The target was an allophanate hydrolase C-terminal domain-containing protein from Actinomycetes.

Target sequence: MSDDVVLMFVNGQAMRGGSLNDALAGARYLGAVRTAPRYRFFSFGDVFPGLARVAEGGWPVPGEIYEVSYTDLRENLLPREPAELELSVIELEDGRGSLSMVCRRPPVPGDPVREITAPGGWREHRSATADHL

Starting minibinder: MARFDEDDERRLRRIERFRAELRRRRGDPRYRSIIEQAEIAAGIADDPESAERLLERGLEFIRRR

Backbone model:
Amino acid sequence: MSDDVVLMFVNGQAMRGGSLNDALAGARYLGAVRTAPRYRFFSFGDVFPGLARVAEGGWPVPGEIYEVSYTDLRENLLPREPAELELSVIELEDGRGSLSMVCRRPPVPGDPVREITAPGGWREHRSATADHL
Amino acid sequence: MARFDEDDERRLRRIERFRAELRRRRGDPRYRSIIEQAEIAAGIADDPESAERLLERGLEFIRRR
């Protein structure tokens, strides 16, 4: 009996080149995609980002999709994800539904968060902030 | 306390209502996969509140179609 897989969208440190990508070593990379324009995107201390679903003002946030086994999701990815994020269903730009980590609650004043507006998403945001050492 | 029991009971009823609706829509091949994924993912979510939100988002996705 084969292990079932899920479609998982990642757009932070689990992307290729990120510090969490090794949690997806057993997963099949399916390509770069963007979300439907229903989300805004926030940086938590420039350590990790999170999507927040919005009624208006959302944009197509870049990321990657993978086929991930339920075992890998439960044992290798979810335990390493930040407590500020939770597993959810999101809509991709092409109309597909996907599992993804999103902000557990909307960011509030005082949170160590800043909105990411870079059109290239987390990768572009990290590149720009890395130039300041 | 009665408030905790009512809140827990209400959440469990919402979760079951969402699961029942997802089951009714599993016959549509366009959504069978994401429905199955959402139901399993809700079972591995950290807590009942997260599971409820996940199922709700899954239904929203389907209802928009």

Every structure and binding outcome here was predicted by computer, not measured.

The first mutant put lysine in place of the binder's Arg57, which lay against the target's Arg53 despite their shared positive charge. Predicted binding was far worse than that of the starting design, which remained the baseline. The lysine paired with target Glu86 and touched Ser88, but the binder shifted, losing hydrophobic contacts along its second helix. Arginine's flat guanidinium group can stack on another arginine, and that may have helped hold the original placement.

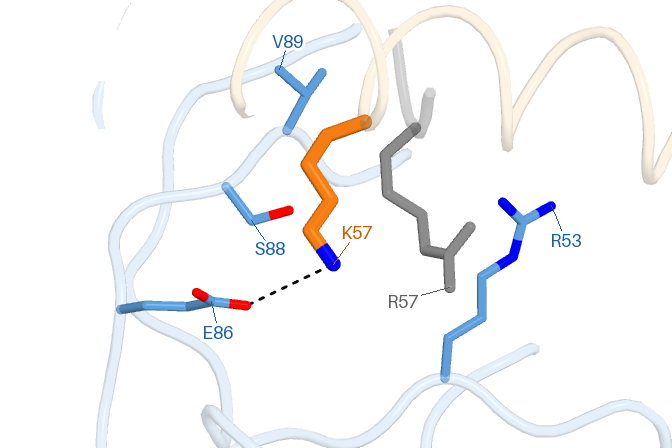
Lysine (orange) in place of Arg57 (gray), with target Arg53, Glu86, Ser88 and Val89 in blue. In every panel, a dashed line is a polar contact in that particular model; the text goes by what most predictions agree on, which may be fewer bonds.

Next came arginine in place of Glu36, a second-helix residue that only grazed target Tyr70. The prediction flagged this mutant as probably tighter, and it became the baseline. Arg36 formed a salt bridge with target Asp4, suggesting that a positive charge suited this acidic stretch better than a negative one.

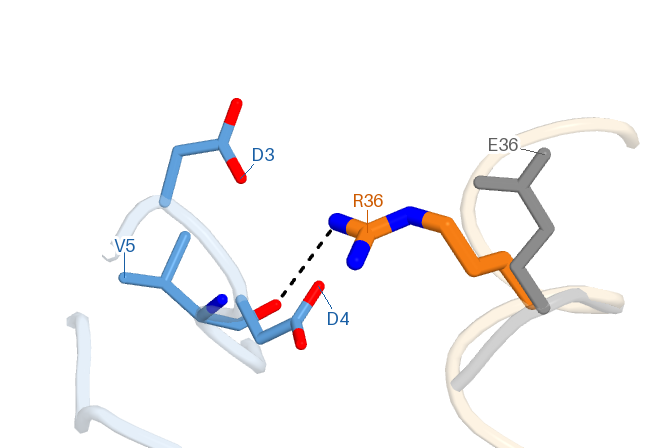
Arginine in place of Glu36, with target Asp3, Asp4 and Val5.

Lysine then went in place of Leu54, which rested on target Leu87 and Ser88 from the third helix. This binder was a far weaker predicted hit than the baseline. It could not be placed reliably on the target, so there were no new contacts to read. The cost of burying a charge against the target's strand was a plausible cause.

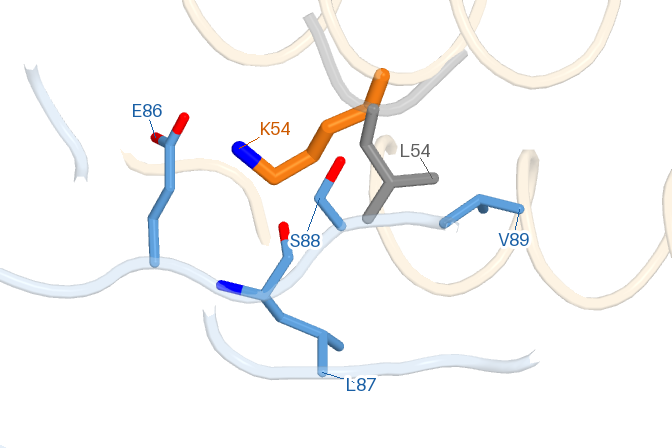
Lysine in place of Leu54, with target Glu86, Leu87, Ser88 and Val89.

One mutant combined tyrosine in place of Arg36, valine in place of Ile44 and lysine in place of Arg57. The arginines had met target Asp4 and Arg53, respectively, while Ile44 nestled among target Leu73, Arg74, Leu78 and Leu87. Together, the mutations made for a far worse predicted binder. Tyr36 touched Asp4 without a salt bridge, Val44 reached Tyr70 but lost Leu73 and Leu87, and Lys57 stayed near Arg53 without resting on it. That lysine had already been costly alone, though all three could have contributed.

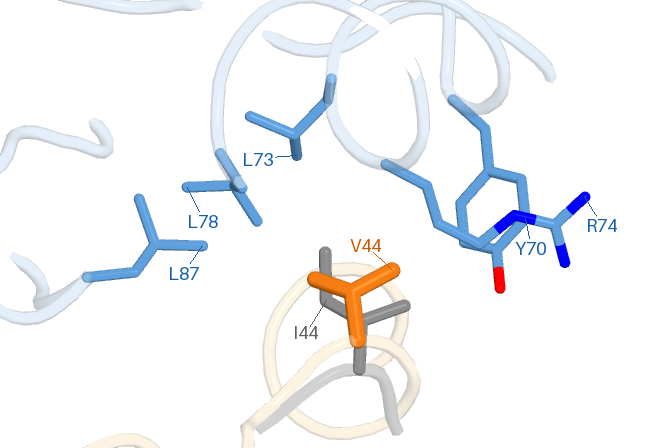
Valine in place of Ile44, with target Tyr70, Leu73, Arg74, Leu78 and Leu87.

Isoleucine was tried in place of Ala38, which just brushed target Val89. Were the binder to take it on, the model predicted, binding would improve, and it joined Arg36 in the baseline. The contacts did not explain the gain: Ile38 still only brushed Val89, and the binder's Ile34 lost touch with target Val89 and Ser98.

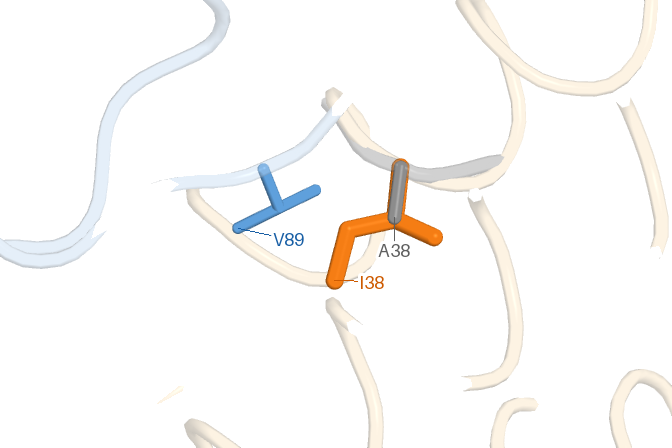
Isoleucine in place of Ala38, with target Val89.

In the loop after the second helix, arginine went in place of Asp47, a salt-bridge partner of target Arg104. Computed binding was on par with the baseline, which was kept. Arg47 lay against Arg104, and the binder's Ser50 settled against target Glu86. Either the salt bridge contributed little or the new packing made up for it.

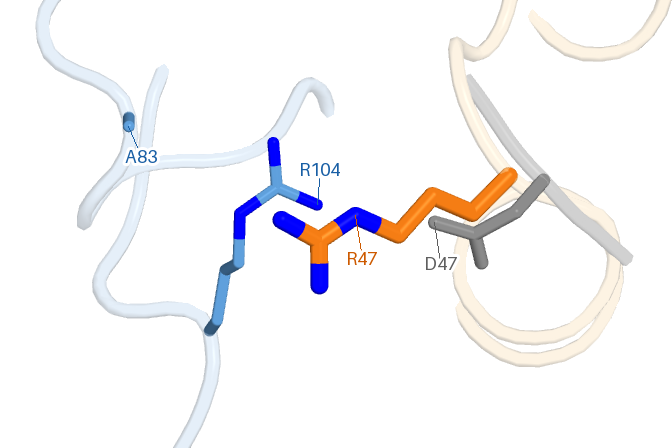
Arginine in place of Asp47, with target Ala83 and Arg104.

Threonine in place of Asp5 altered a first-helix position with no lasting target contact. Predicted binding was probably indistinguishable from the baseline's, so Asp5 stayed. The threonine did not engage the target either, which likely explained the tie.

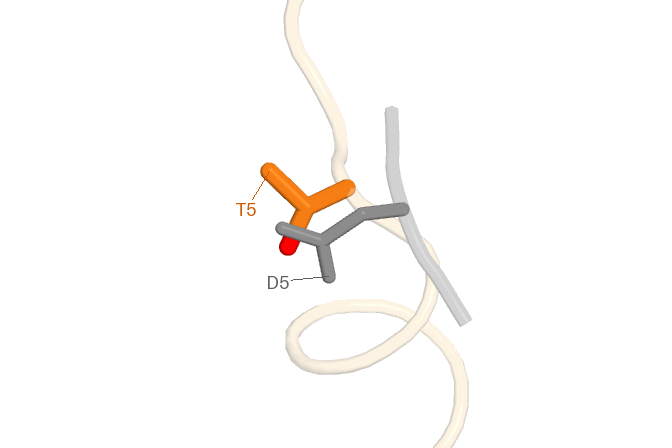
Threonine in place of Asp5, with no target residue near enough to show.

Valine followed in place of Ile40, which touched target Asp4, Val6 and Tyr70. The mutant was a comparable hit in the prediction and was not kept. Val40 held on to Tyr70 alone, while the binder's Ile44 lost its own contact with that ring. Isoleucine's extra reach was apparently dispensable.

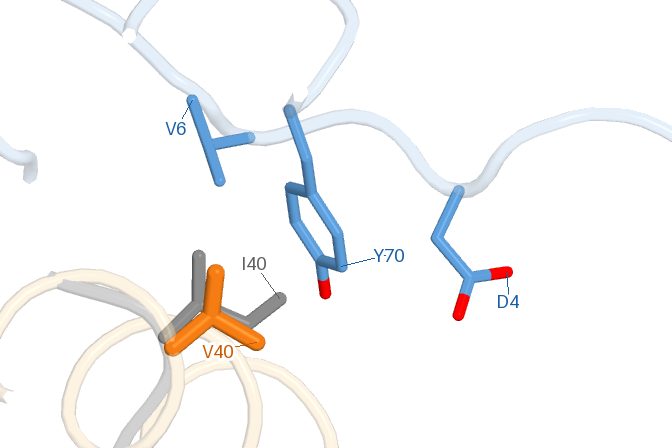
Valine in place of Ile40, with target Asp4, Val6 and Tyr70.

Serine went in place of Arg64, which paired with target Glu91, leaned on Arg38 and sat near Arg53. This made for an essentially unchanged binder in the model, and the baseline stood. Ser64 had no persistent contact, so relief from the nearby positive charges may have offset the lost salt bridge.

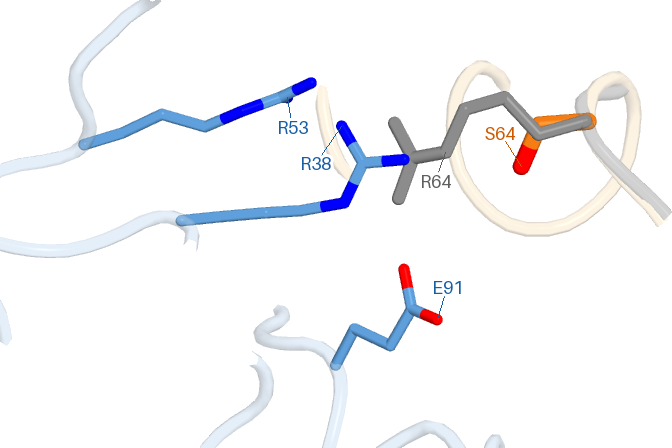
Serine in place of Arg64, with target Arg38, Arg53 and Glu91.

Another mutant carried proline in place of Ile44, methionine in place of Leu54 and leucine in place of Phe61. Ile44 had occupied the target patch around Leu73 and Leu78, Leu54 had covered Leu87 and Ser88, and Phe61 had lain across Glu91, Gly95, Arg96 and Gly97. The expected result was a large loss of binding. Pro44 fell out of contact, Met54 kept leucine's partners, and Leu61 traded Gly95 and Arg96 for Val89 and Ile90. The binder's loop also lost its salt bridges to target Arg104. Proline may have distorted the helix, but its effect was not isolated.

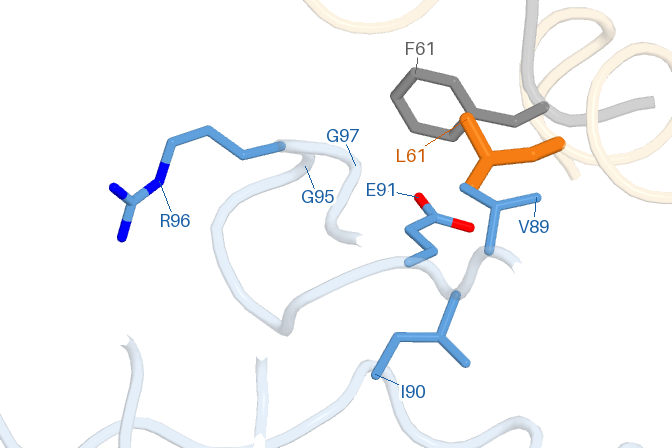
Leucine in place of Phe61, with target Val89, Ile90, Glu91, Gly95, Arg96 and Gly97.

The third helix then received proline in place of Arg57, methionine in place of Phe61 and tyrosine in place of Arg64. The old residues had engaged target Arg53, the surface around Gly95, and Arg38 and Glu91, respectively. Modelled binding was far worse than the baseline's. The binder moved, with Pro57 skimming target Ser88 and Val89, Met61 meeting Val89, Ile90 and Glu91, and Tyr64 finding no steady partner. Proline, which cannot donate a backbone hydrogen bond to a helix, was again a suspect.

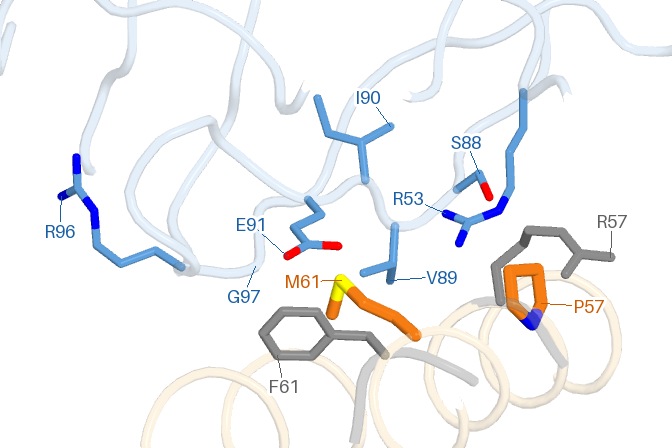
Methionine in place of Phe61 and proline in place of Arg57, with target residues including Arg53, Ser88, Val89 and Glu91.

Lysine was tried in place of Ile40, the neighbor of target Asp4, Val6 and Tyr70. The model flagged it as probably no different in binding, and isoleucine stayed. Lys40 lost Val6 but formed a salt bridge with Asp4 and still touched Tyr70. Its charged tip and hydrocarbon stem seemed a fair trade on this mixed surface.

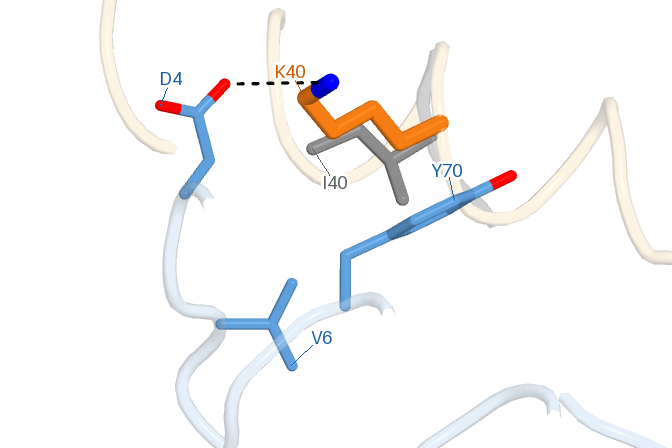
Lysine in place of Ile40, with target Asp4, Val6 and Tyr70.

Next were isoleucine in place of Ala41, isoleucine in place of Leu54 and glutamate in place of Arg65. Ala41 had touched target Leu87 and Leu99, Leu54 had touched Leu87 and Ser88, and Arg65 had paired with Glu91 and hydrogen-bonded to Gly95's backbone. This binder was a far weaker predicted hit. Both isoleucines kept the old partners, with Ile41 adding Tyr70, while Glu65 disengaged. The binder's Ile40 lost target Val6, and its Ile44 lost Tyr70 and Leu73, hinting that bulk at position 41 crowded its neighbors, though the other mutations could have shared the blame.

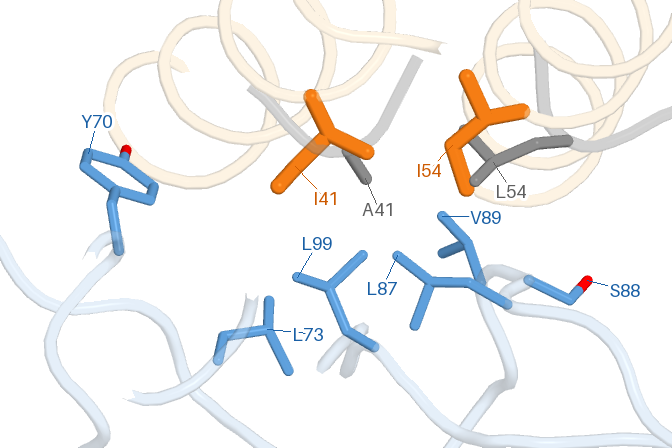
Isoleucines in place of Leu54 and Ala41, with target Tyr70, Leu73, Leu87, Ser88, Val89 and Leu99.

Glutamate in place of Asp47 lengthened a side chain paired with target Arg104. It made for about the same predicted binding and was not adopted. Glu47 hardly reached Arg104, again suggesting that this salt bridge mattered little.

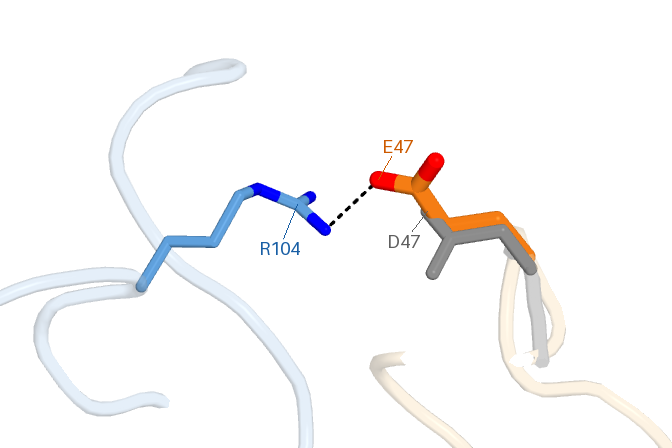
Glutamate in place of Asp47, with target Arg104.

Lysines went in place of Arg36 and Arg57, along with glutamine in place of Phe61. The originals had contacted target Asp4, Arg53 and the surface around Gly95, respectively. With these mutations, binding would be expected to fall sharply. Lys36 lost Asp4, Lys57 only grazed Glu86 and Ser88, and Gln61 hydrogen-bonded to target Tyr39 and Arg53. The binder shifted, giving up contacts with target Val6 and Tyr70. The new hydrogen bonds apparently could not repay those combined losses.

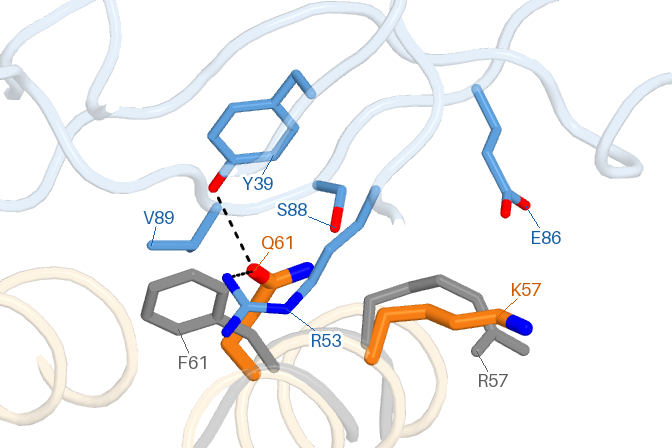
Glutamine in place of Phe61 and lysine in place of Arg57, with the old binder overlaid on the new placement beside target Tyr39, Arg53, Glu86, Ser88 and Val89.

A further mutant had glycine in place of Ala41, leucine in place of Ile44 and glutamine in place of Arg65. Ala41 had met target Leu87 and Leu99, Ile44 had met Tyr70, Leu73, Arg74, Leu78 and Leu87, and Arg65 had held Glu91 and Gly95. Predicted binding was better than the baseline's, and all three were carried forward. Leu44 kept those partners except Leu87, Gly41 only skimmed Leu87 and Leu99, and Gln65 just grazed Gly95. These thinner contacts did not explain the gain. Leucine may have fitted the patch better beside a smaller neighbor, but none of the three was tested alone.

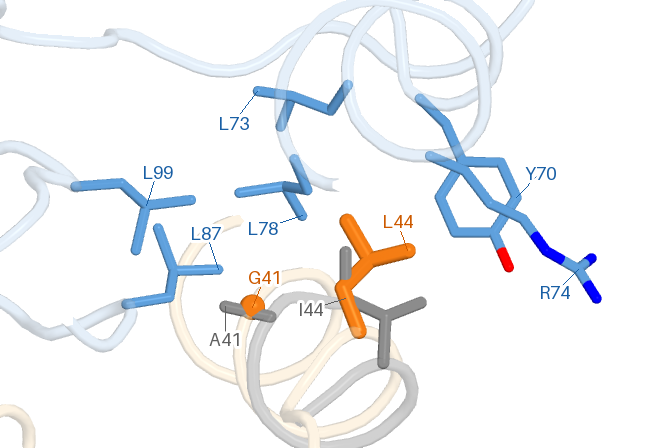
Leucine in place of Ile44 and glycine in place of Ala41, with target Tyr70, Leu73, Arg74, Leu78, Leu87 and Leu99.

Asparagine then went in place of Arg64, which still paired with target Glu91 near Arg38 and Arg53. Predicted binding was probably indistinguishable from the new baseline's, and arginine stayed. Like serine, Asn64 made no lasting contact, consistent with attraction and repulsion roughly cancelling for arginine here.

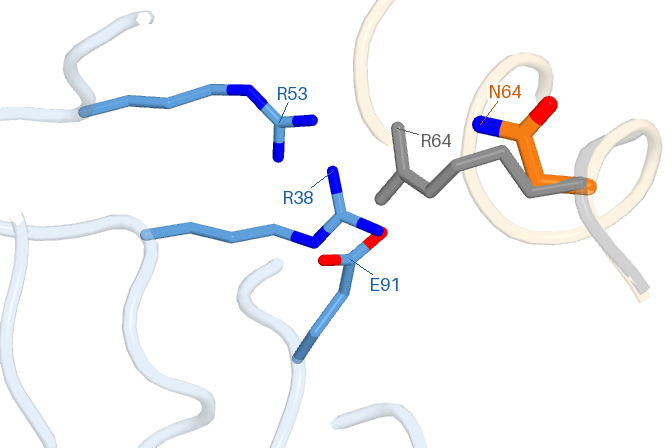
Asparagine in place of Arg64, with target Arg38, Arg53 and Glu91.

The best design carried Arg36, Ile38, Gly41, Leu44 and Gln65. Its interface was modelled with confidence, and it was predicted to bind far better than the start.

Final sequence: MARFDEDDERRLRRIERFRAELRRRRGDPRYRSIIRQIEIGAGLADDPESAERLLERGLEFIRRQ

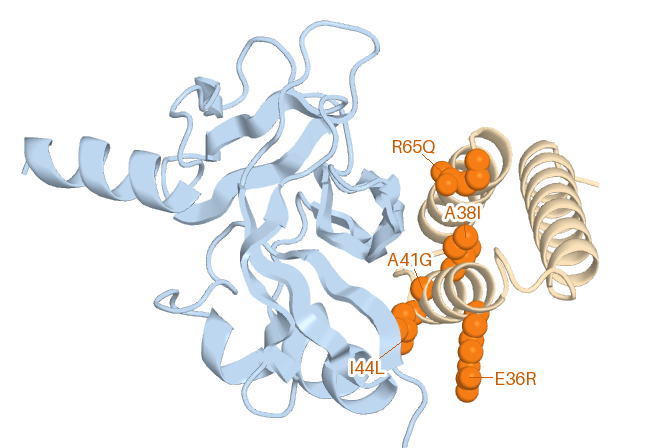
The final complex, with the target in pale blue, the binder in pale orange and side chains that differ from the start as orange spheres.

The predictions favored a binder that gripped this target with its second and third helices. On the second, they preferred arginine at 36 facing target Asp4 and, for unclear reasons, isoleucine at 38. The best combination set a tiny residue at 41 beside leucine at 44, against the target's Leu73 and Leu78 patch. On the third helix, they favored hydrophobic Leu54 on the target's strand and Arg57 against target Arg53. Aromatic Phe61 also looked worth keeping, though it was only changed alongside other residues. Binder positions 5, 40, 47 and 64 tolerated everything tried. The clearest things to avoid were lysine at 54 or 57, followed, on the evidence of combined mutations, by proline in either contact helix and bulk at 41.